Scientist: A phenylalanine on a helix, with charged residues nearby, marks this site on 4-carboxymethyl-4-methylbutenolide mutase from Pseudomonas reinekei.

The target is: MIRILYLLVKPESMSHEQFRKECVVHFQMSAGMPGLHKYEVRLVAGNPTDTHVPYLDVGRIDAIGECWFASEEQYQVYMESDIRKAWFEHGKYFIGQLKPFVTEELV

The starting antibody Fv is: VH: QVQLVQSGAEVKKPGASVKVSCKASGYTSTDLEMHWVRQAPGQGLEWMGRIFPGTGETKYAPRLQDRVTMTRDTSTSTVYMELSSLRSEDTAVYYCARDEFLSQSLAYWGQGTTVTVSS VL: DVVMTQSPLSLPVTLGQPASISCKSSQSLDEFFLWVFLNWFQQRPGQSPRRLIYEASNRSSGVPDRFSGSGSGTDFTLKISRVEAEDVGVYYCMQSLQLPRTFGQGTRLEIK

Here is the predicted structure of the unmutated complex.
């Protein structure tokens, strides 16, 4: 299983309420997405604050998205899809900044 | 590490076919794409097509789609490229090349197979 | 098809001097959610191509740090900070955004 994790920051001009609505729309648009096994998006609800832990300072993150692909072939089906291209256009509208991570399963 | 070893040089007449093999060894996944790229003498690189060895799914360059066939043998980690109705313009070095995990960047290349088409 | 245009096509360079190769694509190679789909290859005389740079700026393992890639959108550059004798060969850019994969015409680097 191939998993790509996204840290998402909303546009400065967009309210948190509107951003939340667009995340739901983006999730709804992912239904039946060619080559995509699963899409998940979670809002960042808060951060722990009062510890001796050396937290990484990444600035504000508004949501975490994740895409799953069953194989590299399915990833290529997804990449070549016109439906996916339209999905990315919606992403450009409601995402101000992002950072992707390709992950490998350890356990 | 990953190695791609191709079959030996071929000399063919116009109208014949050629089948070139590419065997993968070392760290290998049947899920990764295998591509074929050719290079005519003194010329640049031309992408011919790709195959997913696990499923056998293929896509070919439009200019070649009527003449090229790519297949695989998963038991030997080998892919094949067959080019039919050969012309003198098909004289080239034929390379197999493999993507690295999601990079889509042709990370590994075979040694090349020279195919000469002459009357 | 995405057309890739390299310049110069011939690049004579004095040993130890810098070299720069330009690659332009007919459409943007940036994908907002993903990567920059521009790659650089070196082909030494009589050898197979070797990937130097992927995702516009990432050096492949074993590639000396005198090689660097930069650019975005449609304009990309490969630089060699100090050319060595072993750098002789032909350099190709390739887009991996879509099929068919397409290459630039190649830049022949020679020591003058």
């Amino acid at each position: 299983m191939i998993r790509i994790l996204y840290l998402l920051v909303k546009p400065e001009s967009m309210s948190h309420e509107q951003f939340r609505k667009e995340c739901v729309v983006h999730f709804q648009m992912s239904a039946g997405m060619p080559g995509l096994h699963k899409y998940e998006v979670r809002l960042v609800a808060g951060n722990p604050t009062d510890t001796h832990v050396p937290y990484l300072d990444v600035g504000r993150i508004d949501a975490i998205g994740e895409c799953w692909f069953a194989s590299e072939e399915q990833y290529q089906v997804y990449m070549e899809s016109d439906i996916r291209k339209a999905w990315f256009e919606h992403g450009k509208y409601f995402i101000g900044q992002l950072k992707p991570f390709v992950t490998e399963e350890l356990v | 590490q990953v190695q791609l070893v191709q079959s030996g040089a071929e000399v063919k007449k116009p109208g014949a076919s050629v089948k070139v093999s590419c065997k993968a060894s070392g760290y290998t996944s049947t899920d990764l794409e295998m591509h074929w790229v050719r290079q005519a003498p003194g010329q640049g690189l031309e992408w011919m097509g790709r195959i997913f060895p696990g499923t056998g799914e293929t896509k070919y360059a439009p200019r070649l789609q009527d003449r090229v066939t790519m297949t695989r043998d998963t038991s030997t980690s080998t892919v094949y490229m067959e080019l039919s109705s050969l012309r003198s313009e098909d004289t080239a070095v034929y390379y197999c090349a493999r993507d690295e995990f999601l990079s889509q960047s042709l990370a590994y290349w075979g040694q090349g197979t020279t195919v000469t088409v002459s009357s | 098809d995405v057309v890739m245009t390299q310049s110069p096509l011939s690049l004579p360079v004095t040993l130890g001097q810098p070299a720069s190769i330009s690659c332009k694509s007919s459409q943007s190679l940036d994908e907002f959610f993903l990567w920059v789909f521009l790659n650089w290859f070196q082909q030494r005389p009589g050898q197979s191509p070797r990937r130097l740079i992927y995702e516009a700026s990432n050096r492949s393992s074993g590639v000396p740090d005198r090689f660097s890639g930069s650019g975005s959108g449609t304009d990309f550059t490969l630089k060699i900070s100090r050319v060595e004798a072993e750098d002789v060969g032909v350099y190709y850019c390739m887009q991996s955004l879509q099929l068919p994969r397409t290459f630039g015409q190649g830049t022949r680097l020679e020591i003058k």

Colleague: All structures and binding effects here are computed rather than measured, and may be mistaken. Numbering is sequential along each chain. Antibody residues are marked heavy or light; the rest are the target's.

Scientist: What do light F32Y and light W35V do?

Colleague: Computed binding probably goes down. Light F32 starts against G91, K92, I95 and L98, and light W35 against V102. The variant cannot be placed reliably, so the cause is unclear.

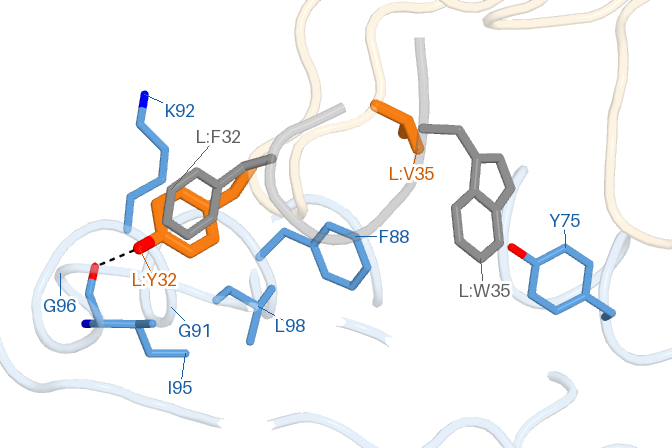
Light F32Y and light W35V near F88 and L98, with old side chains gray, new ones orange and target residues blue. Throughout, dashed lines are the polar contacts of just the one model drawn; the text counts only contacts that most of the models share.

Scientist: And heavy L32Y with heavy F52L?

Colleague: That step comes out behind in the prediction. Originally, heavy L32 grazes E72 and heavy F52 covers E72, E73 and Q76. The new arrangement is too uncertain to interpret.

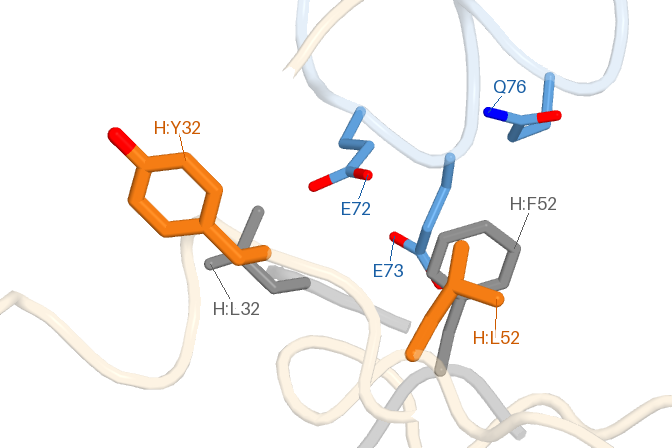
Heavy F52L and heavy L32Y beside E72, E73 and Q76.

Scientist: What about heavy T55E and heavy E100G?

Colleague: Binding is less likely, by the model, so the start remains the working design. Heavy T55 hydrogen-bonds to E73, while heavy E100 brushes E72. A glutamate near E73 might be repelled, but no dependable pose confirms that.

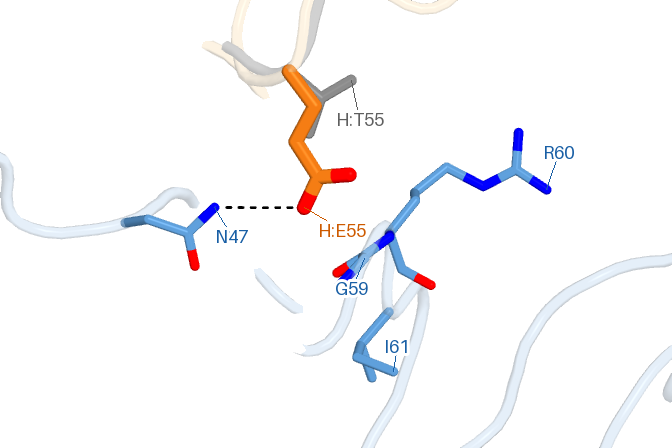
Heavy T55E near N47 and R60, with the old binder laid onto the new pose.

Scientist: Suppose heavy F52L comes with light L97Y.

Colleague: Computed binding goes up, and this becomes the working design. Light Y97 rests against K85 and makes a backbone hydrogen bond to it, where leucine had no lasting contact. Heavy L52 keeps only E73. Heavy G54 gains a backbone bond to E73 and heavy E57 no longer crowds that charge, although heavy K59 loses its salt bridge to E80. Since heavy F52L fell behind with another partner, light Y97 plausibly helps.

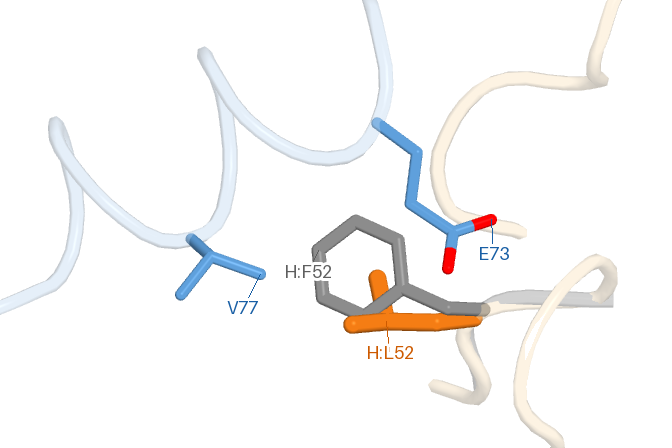
Heavy F52L near E73 and V77, with the old binder laid onto the new pose.

Scientist: From there, heavy E33A and heavy Q104T?

Colleague: They come out slightly ahead in the prediction, and both stay. Heavy E33 lay against Q76, near the like-charged E80; alanine makes a backbone bond to Q76. Heavy T104 gives up glutamine's contacts with Q76 and M79, but heavy D99 now hydrogen-bonds to Q76. Reduced repulsion may explain the gain.

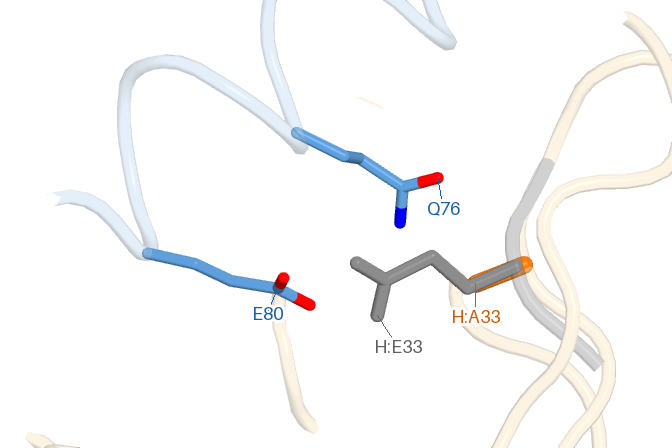
Heavy E33A beside Q76 and E80.

Scientist: How do heavy L32Y and light L34V fare?

Colleague: By the model, binding is more likely, so both join the working design. Heavy Y32 keeps E72 but leaves Q76, and light V34 withdraws from M79 and F88, just reaching L98. Backbone bonds form from heavy D31 to E73 and heavy L102 to E72, while those of heavy A33 and heavy T55 disappear. The benefit may come from the loops settling differently.

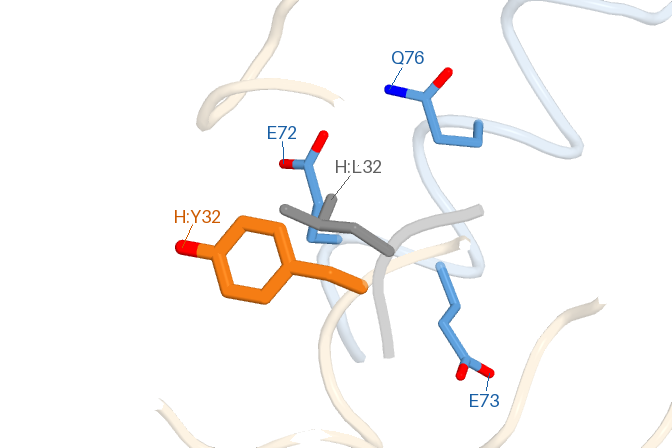
Heavy L32Y beside E72, E73 and Q76.

Scientist: What follows from heavy S29F and heavy T55E?

Colleague: Computed binding goes down. Heavy F29 loses serine's faint contact with E73. Heavy E55 makes a backbone bond to E73, which threonine only skimmed, but heavy D31 loses its bond there and heavy S103 its bond to Q76. Again, acid beside acid may be costly.

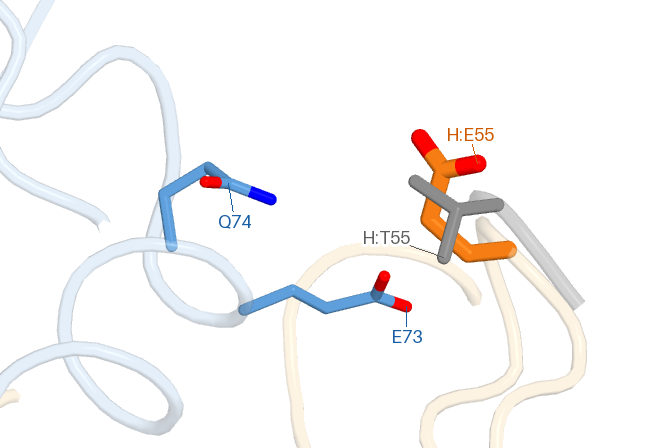
Heavy T55E beside E73 and Q74.

Scientist: And heavy T55S with light W35G?

Colleague: The prediction is about level, so neither is kept. Heavy S55 gains a backbone bond to E73. Glycine loses the tryptophan's contact with F88, but light F33 settles against G91, I95 and L98, perhaps compensating.

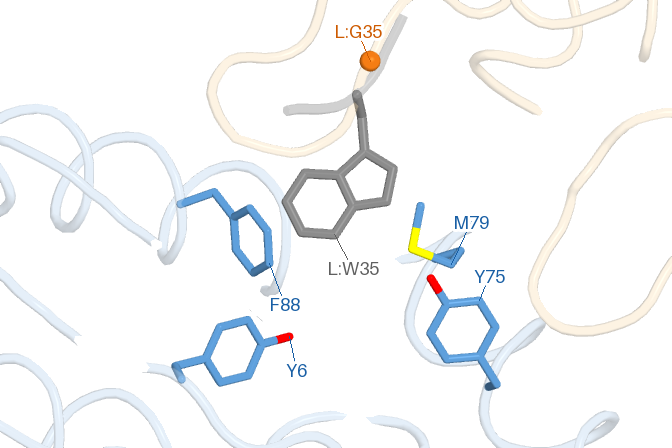
Light W35G near Y75, M79 and F88.

Scientist: What if light W35G accompanies light F33Y?

Colleague: Computed binding hardly moves. Light W35's contact with F88 goes again, while light Y33 spreads over F88, G91, I95 and L98, where phenylalanine merely grazed G96. Neighbouring aromatics seem able to cover for one another.

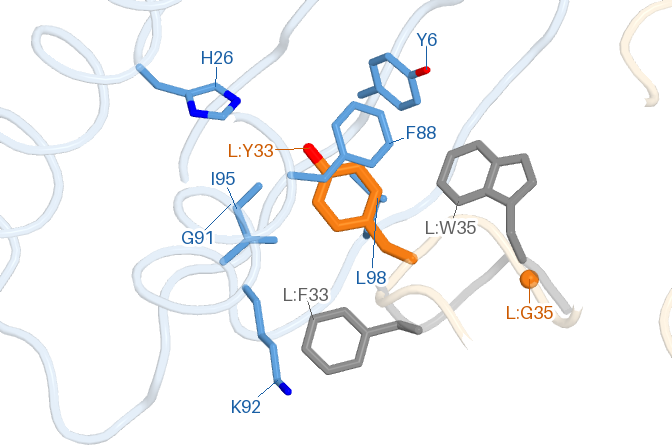
Light F33Y and light W35G near F88, I95 and L98.

Scientist: Take heavy A33L and heavy R50H.

Colleague: That step falls far behind in the prediction. Heavy L33 presses on Q76 more than alanine does, but heavy R50's salt bridge to E80 is gone. Histidine is shorter and mostly neutral, which could explain the loss, though the bulkier leucine may share the blame.

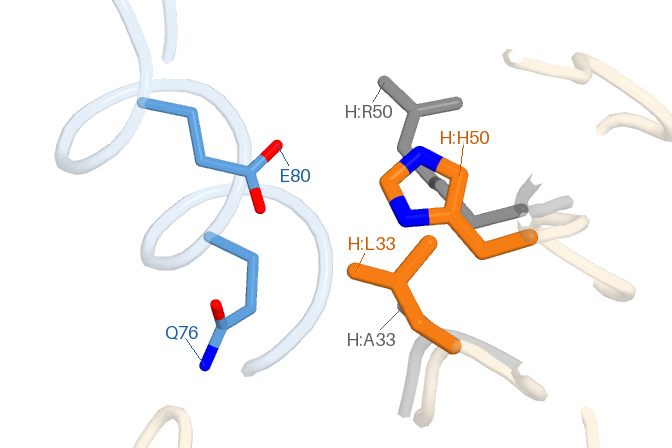
Heavy A33L and heavy R50H beside Q76 and E80.

Scientist: What about heavy D31N and heavy L102R?

Colleague: The design is far less likely to bind, by the model. Heavy N31 preserves the backbone bonds to E72 and E73. Heavy L102 nestles among I2, I4, Y75 and V102, whereas arginine scarcely reaches the last two. Putting a charge on this hydrophobic patch is the likelier cause.

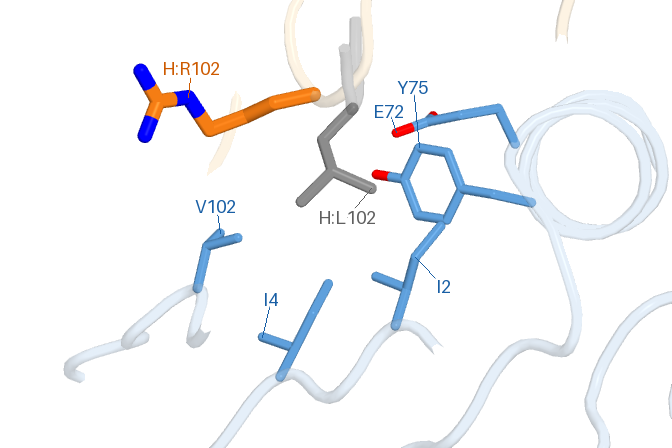
Heavy L102R near I2, I4, Y75 and V102.

Scientist: And heavy D31K with light F32S?

Colleague: Computed binding stays about the same. Heavy K31 adds contact with S71 and keeps the bonds to E72 and E73, which use only backbone atoms. Light S32 trades the ring's broad coverage for contact with F88 and a hydrogen bond to its backbone, so that ring appears replaceable.

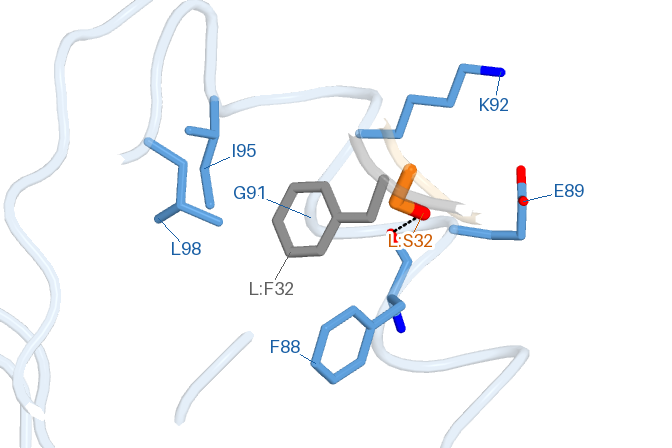
Light F32S near F88, G91 and K92.

Scientist: How about heavy P53Y and light F33Q?

Colleague: The model finds binding about as likely as before. Heavy Y53 makes a backbone bond to E73, which proline only brushed, but heavy D31's charge also approaches E73, possibly offsetting it. Light Q33 loses just a marginal contact with G96.

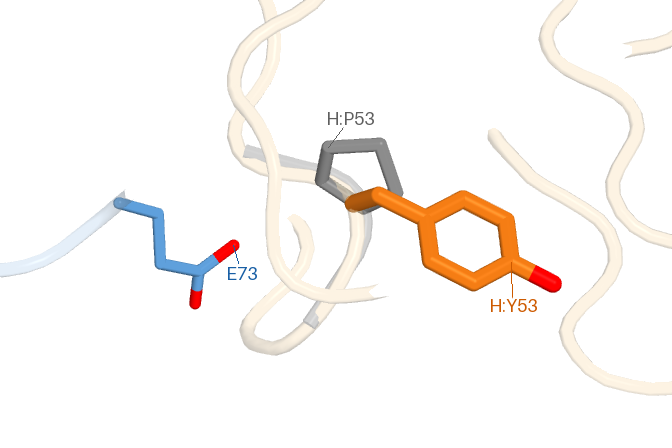
Heavy P53Y beside E73.

Scientist: What do heavy L52N and light W35I give?

Colleague: Computed binding goes down sharply. Heavy L52 lay against E73 and light W35 against F88, and the variant has no trustworthy placement. Because glycine is tolerated at light 35, suspicion falls on heavy N52, though a branched isoleucine could cause its own trouble.

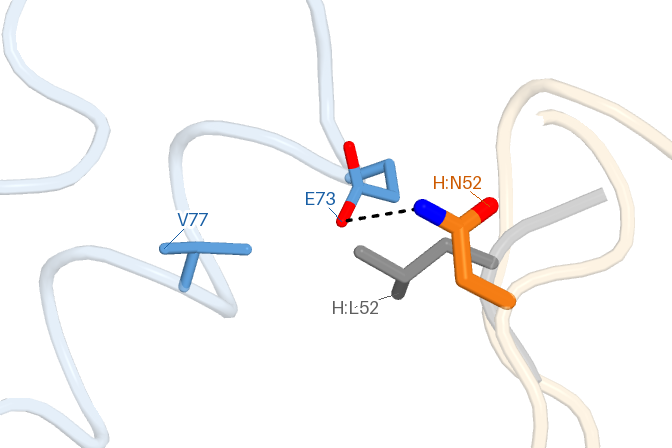
Heavy L52N near E73 and V77.

Scientist: And heavy G54K with light Q98E?

Colleague: It is roughly a tie in the prediction. Heavy K54 keeps glycine's backbone bond and leans on E73, and light E98 turns a slight contact with K85 into a salt bridge. Heavy D31 loses its bond to E73, however, and exposed charge pairs often gain little against water.

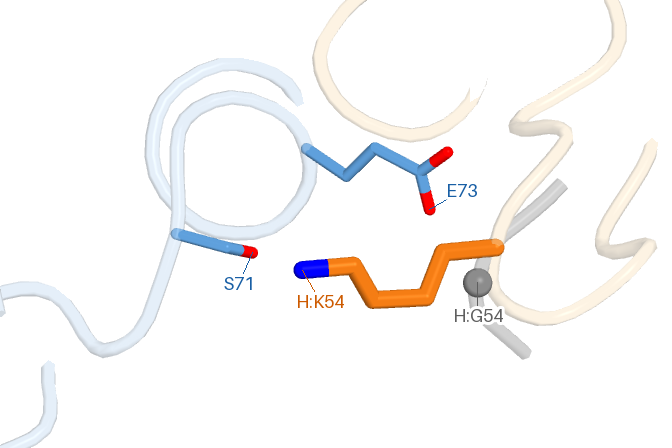
Heavy G54K beside S71 and E73.

Scientist: What happens with heavy P53A and light F32Y?

Colleague: They come out ahead in the prediction and enter the working design. Alanine has the backbone NH that proline lacks, and heavy A53 and heavy T55 both gain backbone bonds to E73. Light Y32 keeps only K92, while light F33 moves onto G91 and I95. Either rearrangement could contribute.

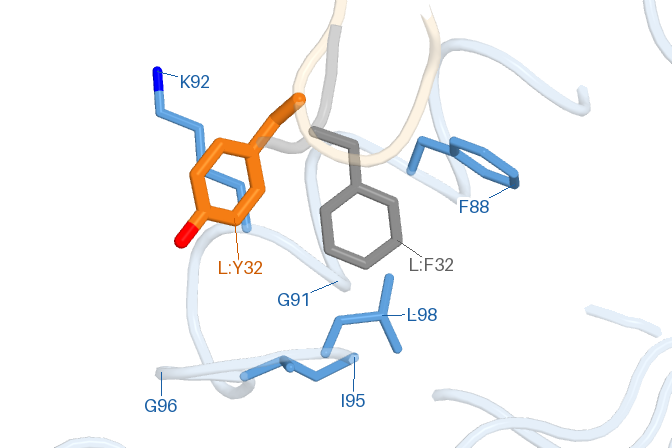
Light F32Y near F88, K92 and I95.

Scientist: And light Y32F with light Q98E?

Colleague: Computed binding is essentially unchanged, so the working design stands. Light F32 regains F88, G91, I95 and L98, and light E98 bridges to K85, but backbone bonds from heavy D31 to E72 and heavy T55 to E73 are lost. This hints that heavy P53A mattered more in the previous step.

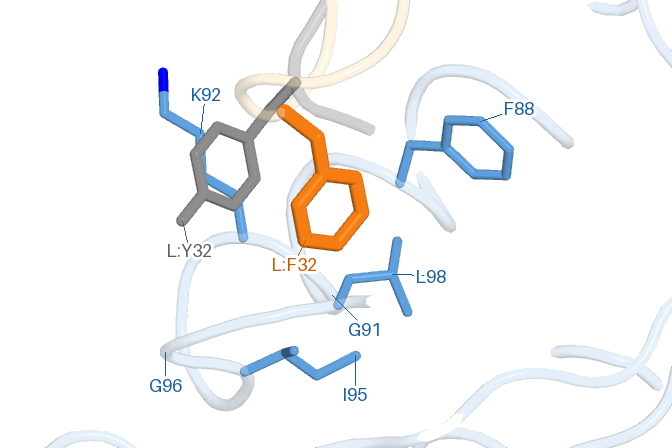
Light Y32F near F88, K92 and L98.

Scientist: Which design is best overall?

Colleague: The one with heavy L32Y, E33A, F52L, P53A and Q104T, plus light F32Y, L34V and L97Y. It comes out far ahead of the start in the prediction, with moderate confidence in its interface.

Its sequence is: VH: QVQLVQSGAEVKKPGASVKVSCKASGYTSTDYAMHWVRQAPGQGLEWMGRILAGTGETKYAPRLQDRVTMTRDTSTSTVYMELSSLRSEDTAVYYCARDEFLSTSLAYWGQGTTVTVSS VL: DVVMTQSPLSLPVTLGQPASISCKSSQSLDEYFVWVFLNWFQQRPGQSPRRLIYEASNRSSGVPDRFSGSGSGTDFTLKISRVEAEDVGVYYCMQSYQLPRTFGQGTRLEIK

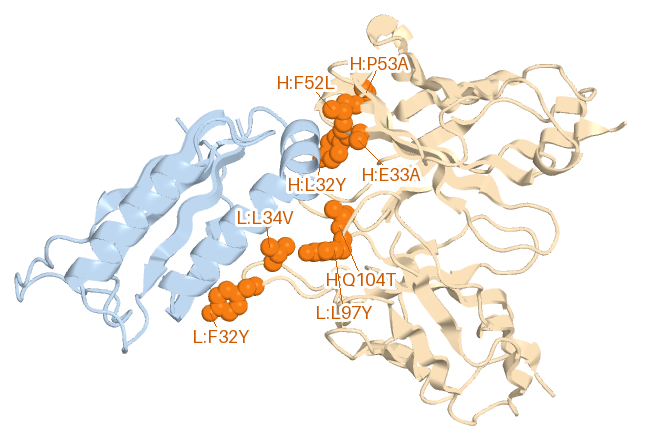
The final complex, with the target pale blue, the binder pale orange and side chains that differ from the start as orange spheres.

Scientist: So what does this target want from a binder?

Colleague: The changes come in pairs, so individual roles are inferred. The predictions favor meeting E72 and E73 with backbone hydrogen bonds, from heavy 31, heavy 53 to 55 and heavy 102. They favor leucine at heavy 102 against I2, Y75 and V102, arginine at heavy 50 for E80, a small neutral residue at heavy 33 and a hydrophobic one at heavy 52.

On the light chain, they favor tyrosine at light 97 against K85, and hydrophobic coverage around F88, I95 and L98, which light 32 to 35 can share in several ways. Extra charge pairs bring no clear predicted gain. The changes to avoid, by the model, are glutamate at heavy 55, arginine at heavy 102, asparagine at heavy 52, and giving up the salt bridge from heavy 50 to E80.